# Binder variants against an LprI-like protein from Paraburkholderia

The target was the lysozyme inhibitor LprI-like N-terminal domain-containing protein from Paraburkholderia.

Target sequence: MIHRTSLILAFMIAPIIAPAKTVYSGKFDYHYFKSPDQYFSGHSAADVAHMCDTGDHATNDDLAQCSHRKFDHAGRALDKILRSAKIKIGSNDRSLKAEGEPLALPYFLKSQDSWAQYRDNECYTETYMMGEAAERYIYFWECMANITQDRVKELQEVLKE

Starting minibinder: RVDFREFLHLLLKARRYAEEDGNEKAKEVLEKFKMSGYDPDYNYDFIKELFDEFKELVEENES

Backbone model:
């Protein structure tokens, strides 16, 4: 004797689904980005340089990491000039101390810290002004690179270089 | 080459044209801009094309 199975017909109401936001939206912490060396792992330095210089066959993510690579290069130049600046300012401070004048090095260190905070906040500001945008990370890292390159030039002038 | 700071400035102008003037061309370019984030093949050639479309839009509307 066959059981009469009660079929519970669930009405399949398809939800009204708004398109999800892309990964190019919301807050981000740039410190969590994969480094350019990790991202370009398995590619020669020459191939990376060519793609970044020309844009040939570069995806959106490739271009963001190209700008991140520019920032890393500018950061290395900044580290080098900062070491030279600290030595020069510190040497001059010994003369200032002998004359009973205020020391400059403590203010330089605070100025550099303030500059780094300015750089980060400015680039977040301009990037967030784009809103949800495929290009947001290309722009963010380009901004970071450009401000850092400008700081290197400023410090070169302080050191007459 | 695409100047991405200029890209931002053009984008902000296009948003103003669409919102304040009801400019239909601006709405069209902004939709392309939005949809690029959903395109897994989005690349520099498409970025250049979009940048040029924003430039053309602004040039047509600049007084």
């Amino acid at each position: 004797m066959i059981h009469r199975t009660s079929l519970i017909l669930a009405f399949m109401i398809a939800p009204i689904i708004a398109p999800a936001k892309t990964v190019y939206s919301g807050k981000f912490d740039y410190h969590y980005f994969k480094s350019p060396d990790q991202y370009f792992s398995g590619h020669s330095a020459a191939d990376v340089a060519h793609m970044c210089d020309t844009g040939d066959h570069a995806t959106n993510d490739d271009l963001a990491q190209c700008s991140h690579r520019k920032f890393d290069h500018a950061g290395r130049a900044l580290d080098k000039i900062l070491r030279s600046a600290k030595i020069k300012i510190g040497s001059n401070d010994r003369s200032l101390k002998a004359e009973g004048e205020p020391l400059a090095l403590p203010y330089f260190l605070k100025s550099q810290d303030s500059w780094a905070q300015y750089r980060d906040n400015e680039c977040y500001t301009e990037t967030y002004m784009m809103g949800e945008a495929a290009e947001r990370y290309i722009y963010f890292w380009e901004c970071m690179a450009n401000i850092t390159q400008d700081r290197v030039k400023e410090l070169q002038e302080v050191l007459k270089e | 080459r695409v100047d991405f700071r200029e890209f931002l400035h053009l984008l902000l102008k296009a948003r103003r044209y669409a919102e304040e003037d009801g400019n239909e061309k601006a709405k069209e370019v902004l939709e392309k801009f939005k949809m690029s984030g959903y395109d897994p093949d989005y690349n520099y050639d498409f970025i250049k094309e979009l940048f040029d479309e924003f430039k053309e839009l602004v040039e047509e509307n600049e007084s």

Nothing was measured in the lab: every structure and every effect on binding was a computational prediction.

## The N-terminus and the first two helices

The first variant changed binder arginine 1 to methionine and was predicted to enhance affinity. Arg1 had hydrogen-bonded to the backbone of target Asp53, whereas Met1 lay against Asp53 and Thr54. A flexible, nonpolar chain may have suited that surface better. This became the current lead.

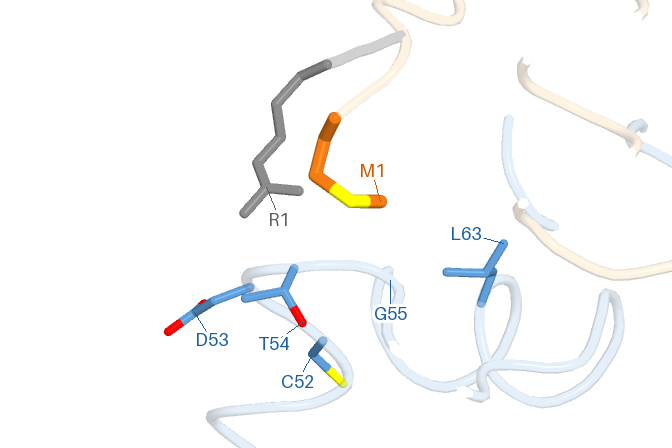
Arginine 1 to methionine, with the old side chain in gray, the new one in orange, and target residues including Asp53 and Thr54 in blue. Here and below, any dashes link polar atoms that lie close in one sampled model; some don't hold up in repeat predictions, and the text doesn't count them.

For tyrosine 38 to isoleucine, in helix 2, the prediction was much weaker binding than the current lead. Tyr38 had rested against target Pro19 and Thr22 and hydrogen-bonded to the Ala20 backbone. The variant could not be placed reliably on the target, so the cause remained unclear, and Tyr38 stayed.

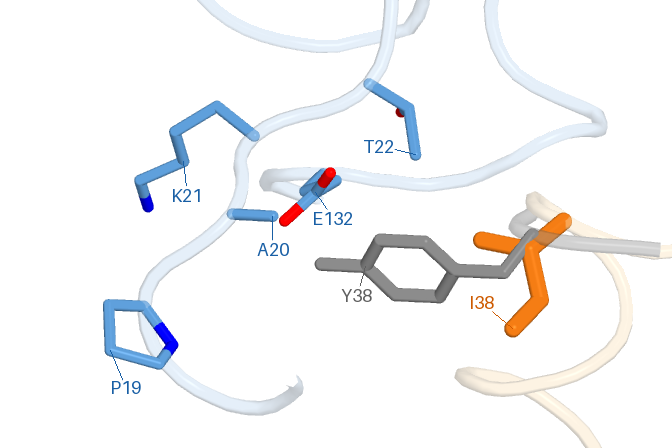
Tyrosine 38 to isoleucine, near target Pro19, Ala20 and Thr22.

With phenylalanine 7 to asparagine, in helix 1, modelled binding deteriorated sharply. The ring had leaned on target Glu135, and the variant gave no trustworthy binding geometry. A small polar amide was probably a poor substitute for a hydrophobic group here, and it was dropped.

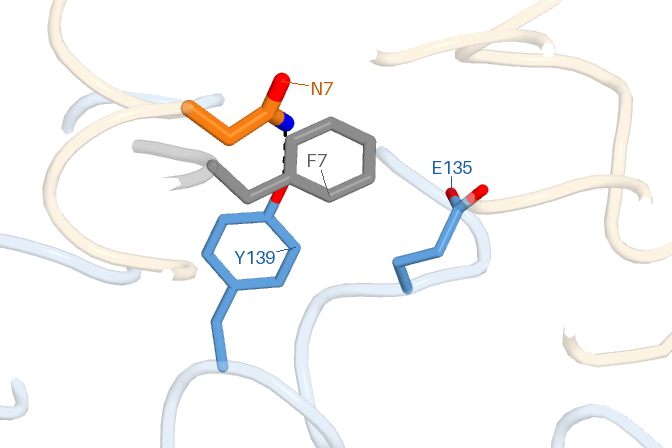
Phenylalanine 7 to asparagine, with target Glu135 and Tyr139.

Arginine 5 to lysine, also in helix 1, was worth a look because it improved predicted binding. Both side chains formed a salt bridge with target Glu126, so the contacts did not explain the preference. Lys5 joined Met1 in the current lead.

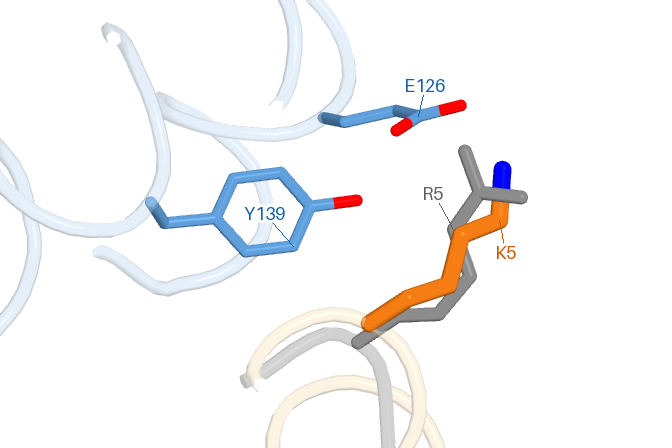
Arginine 5 to lysine, beside target Glu126 and Tyr139.

Phenylalanine 7 to leucine was predicted to reduce affinity greatly. Phe7 only grazed target Glu135 in the current lead, yet the leucine variant had no dependable placement. Keeping a hydrophobic side chain was apparently not enough in this background, and the lead was unchanged.

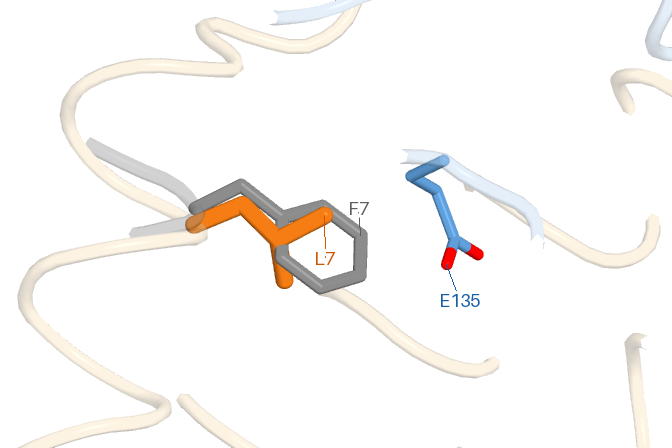
Phenylalanine 7 to leucine, beside target Glu135.

For methionine 1 back to arginine, the computed call was much weaker binding. Arg1 gave up the packing against target Asp53 and Thr54 and formed a salt bridge with Glu142, but also came close to target Lys70. Repulsion between the positive charges may have offset the new pairing. Met1 was kept.

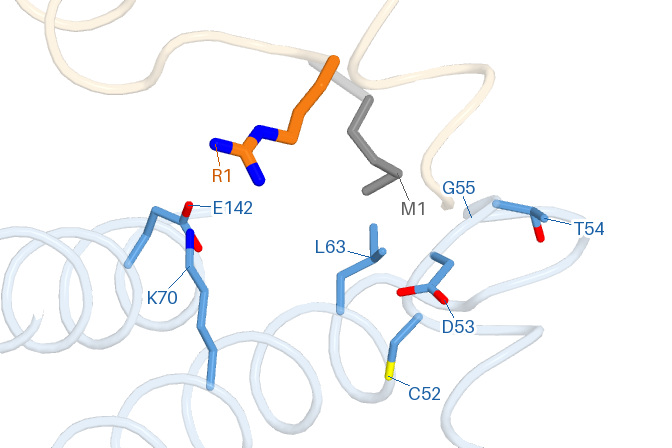
Methionine 1 to arginine, with target Asp53, Thr54, Lys70 and Glu142.

## Helix 3 and the surface around target Glu135

With phenylalanine 46 to aspartate, in helix 3, predicted binding improved over the current lead. Neither residue made lasting contact with the target, but neighbouring binder Ile47 now settled against target Glu135. The benefit may therefore have been indirect, through a shift in how the helix sat. Asp46 was carried forward.

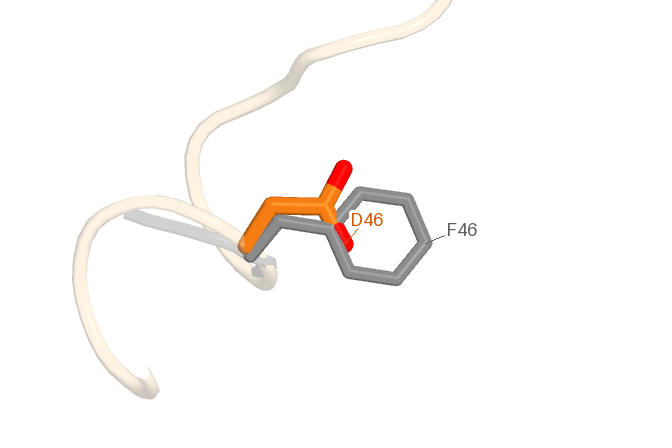
Phenylalanine 46 to aspartate, with no target residue near enough to draw.

Phenylalanine 7 to leucine together with tyrosine 38 to asparagine deserved attention because the pair improved modelled binding. Leu7 kept the contact with target Glu135 and also reached Met130. Asn38 merely brushed target Thr22, where the tyrosine had covered Pro19 and Thr22. Both mutations entered the current lead, but neither could be credited alone. Leu7 had fared badly earlier, so its effect seemed to depend on Asn38, Asp46 or both.

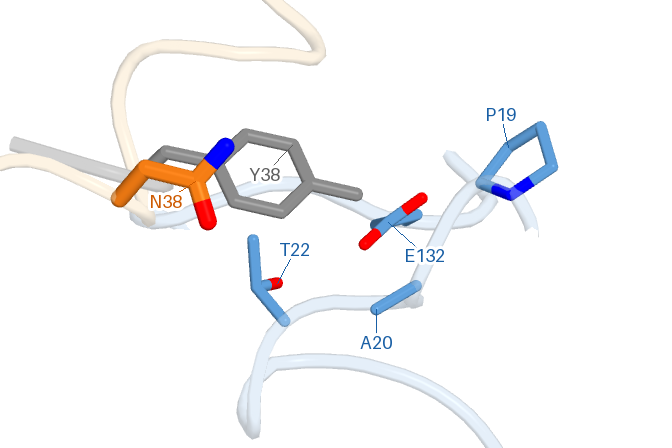
Tyrosine 38 to asparagine, near target Pro19, Ala20 and Thr22.

Phenylalanine 4 to leucine with leucine 7 back to phenylalanine, both in helix 1, was predicted to cut affinity sharply. Phe4 had lain across target Glu135, Ile138 and Tyr139, and Leu4 traded Glu135 for Glu142. Phe7 lost target Met130 and only skimmed Glu135. Poorer coverage of Glu135 was a plausible cause, though the mutations could not be separated. Neither was kept.

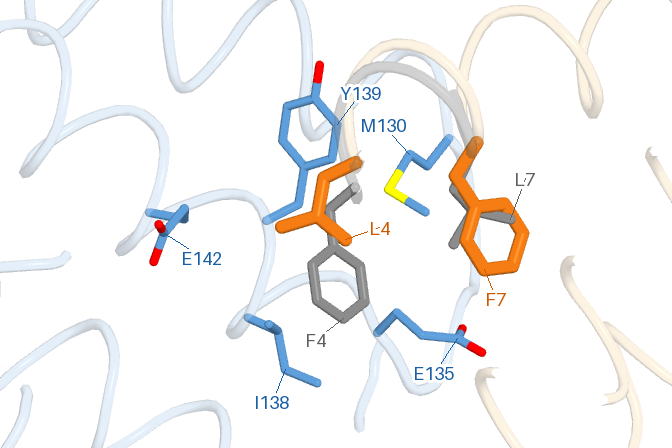
Phenylalanine 4 to leucine and leucine 7 to phenylalanine, with target Met130, Glu135, Ile138, Tyr139 and Glu142.

## Target Met129, Met130 and the adjoining loop

For arginine 15 to phenylalanine, in helix 1, the prediction was far weaker binding. Arg15 had hydrogen-bonded to the backbone of target Met129 and Met130, at a helix end where exposed carbonyls generally welcome a positive donor. Phe15 touched Met130 but could not supply those bonds, and binder Leu8 lost both methionines. Arg15 stayed.

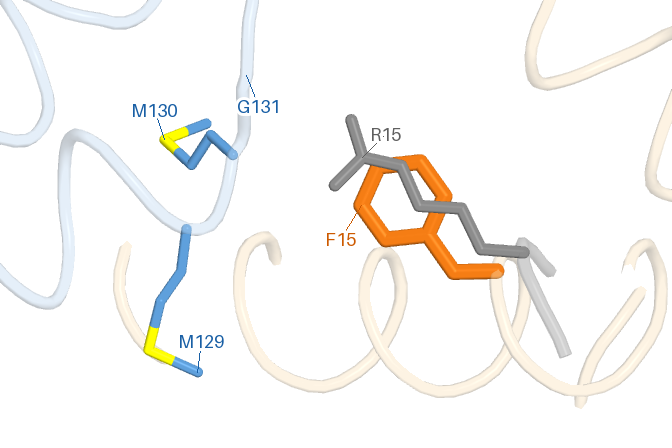
Arginine 15 to phenylalanine, beside target Met129, Met130 and Gly131.

With leucine 11 to valine in helix 1 and methionine 35 to glutamine in helix 2, computed binding held about steady. The shorter Val11 scarcely reached target Met130, against which Leu11 had packed, and position 35 had no persistent contact either way. Binder Phe33 picked up Met130 and Ser36 bonded to the target Ala134 backbone, perhaps offsetting contacts lost by binder Tyr42. The current lead was retained.

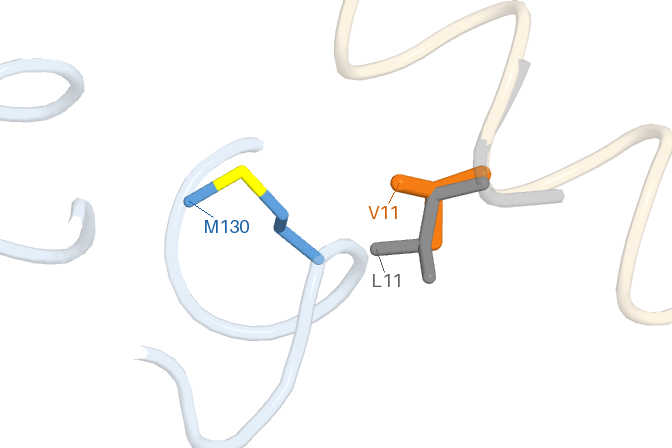
Leucine 11 to valine, beside target Met130.

Phenylalanine 33 to isoleucine, in helix 2, merited a look because it impaired predicted binding. Ile33 kept the ring's contact with target Ala133 and added Glu135, while binder Ser36 gained a hydrogen bond to the target Ala134 backbone. These added contacts did not account for the decline, and Phe33 remained.

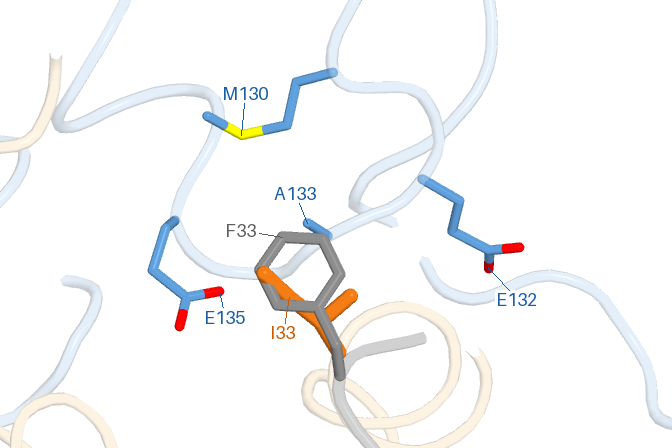
Phenylalanine 33 to isoleucine, near target Ala133 and Glu135.

## The binder's N-terminal edge

Methionine 1 to asparagine was predicted to lower affinity substantially. By now Met1 made only glancing contacts with target Cys52, Asp53, Thr54, Gly55 and Leu63. The shorter, polar Asn1 held no stable contact, and binder Leu7 lost target Glu135. Even light nonpolar contact may have helped seat helix 1. The mutation was dropped.

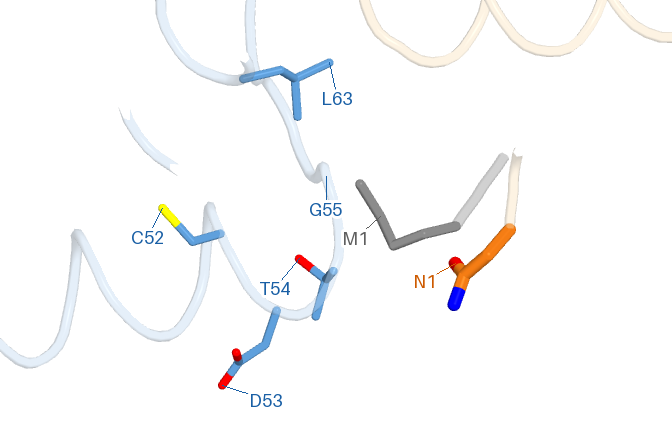
Methionine 1 to asparagine, with target Cys52 through Gly55 and Leu63.

For methionine 1 to arginine in this newer background, the computed call was weaker binding. Arg1 just brushed target Cys52 and Asp53, and binder Leu7 again lost target Glu135. No close approach to target Lys70 appeared this time, so repulsion alone could not explain the preference for methionine, which stayed.

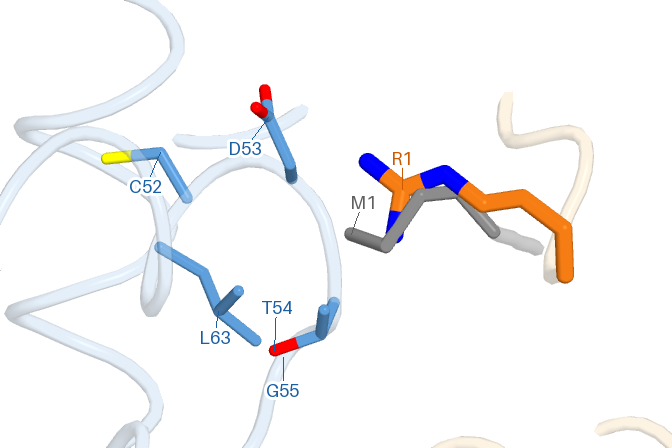
Methionine 1 to arginine, with target Cys52, Asp53 and Thr54.

With lysine 5 back to arginine, modelled binding deteriorated against the current lead. Arg5 preserved the salt bridge to target Glu126 and added a hydrogen bond to Tyr139, but binder Leu12 came away from target Met129. The bulkier charged group may have fitted less well, consistent with the earlier exchange here. Lys5 was kept.

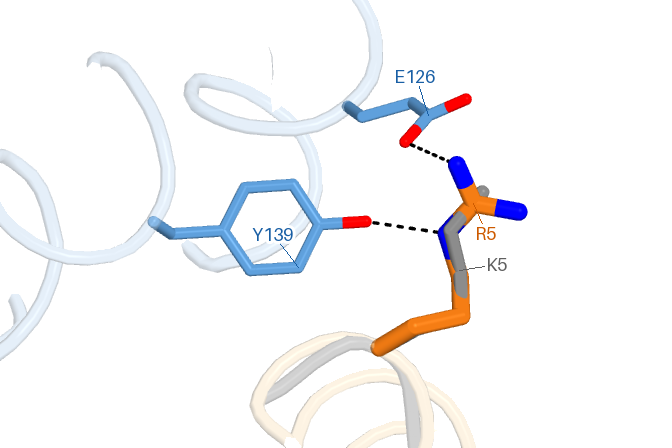
Lysine 5 to arginine, beside target Glu126 and Tyr139.

## Between target Asn60 and Glu135

Tyrosine 42 to histidine, in the loop before helix 3, was of interest because it impaired predicted binding. His42 kept the packing and backbone hydrogen bond with target Asn60, as well as the hydrogen bond to Glu135, but no longer lay against Ala134 and Glu135. Binder Leu8 and Leu12 also lost contacts. The larger ring's surface probably mattered, and Tyr42 stayed.

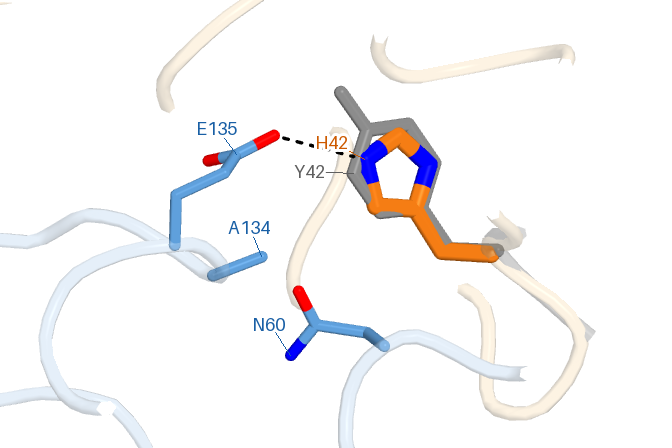
Tyrosine 42 to histidine, with target Asn60, Ala134 and Glu135.

Phenylalanine 4 to leucine with isoleucine 47 to leucine was predicted to reduce affinity greatly. Leu4 again exchanged target Glu135 for Glu142, while Leu47 in helix 3 kept Glu135 but lost target Asn60. Binder Leu7 and Tyr42 also stopped packing against Glu135. The pair was rejected. Both Leu4 variants had fared poorly, which cast suspicion on that mutation, though it was never tested alone.

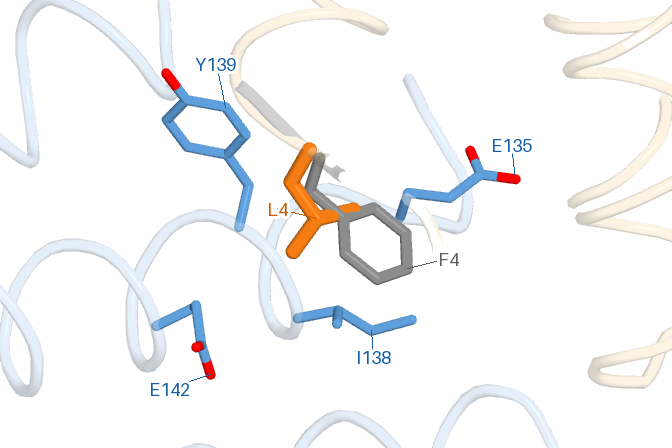
Phenylalanine 4 to leucine, with target Glu135, Ile138, Tyr139 and Glu142.

## The interface as a whole

The best design carried Met1, Lys5, Leu7, Asn38 and Asp46. Its interface was modelled with confidence, and its predicted binding was far better than that of the start.

Best design: MVDFKELLHLLLKARRYAEEDGNEKAKEVLEKFKMSGNDPDYNYDDIKELFDEFKELVEENES

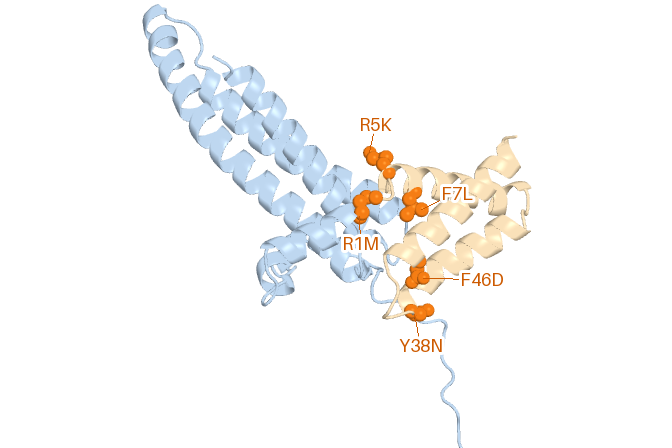
The whole final complex, with the target in pale blue, the binder in pale orange, and side chains that differ from the start as orange spheres.

The predictions favored hydrophobic and aromatic side chains around target Glu135, supplied by binder Phe4, Leu7, Tyr42 and Ile47, with Phe4 extending to target Ile138 and Tyr139. Binder leucines 7, 8, 11 and 12 together covered target Met129 and Met130, although Leu7 was favored only alongside Asn38 and Asp46. Binder Phe33 met target Ala133, and binder Tyr44, never varied, lay against target Gly55 and Leu63.

Around this core, the predictions preferred methionine at binder position 1, lysine at 5 to pair with target Glu126, and arginine at 15 to donate hydrogen bonds to the target backbone. They argued against arginine or asparagine at position 1, a small polar residue at 7, a nonpolar ring at 15, and smaller replacements for the rings at 33, 42 and probably 4, even where the replacement made new contacts.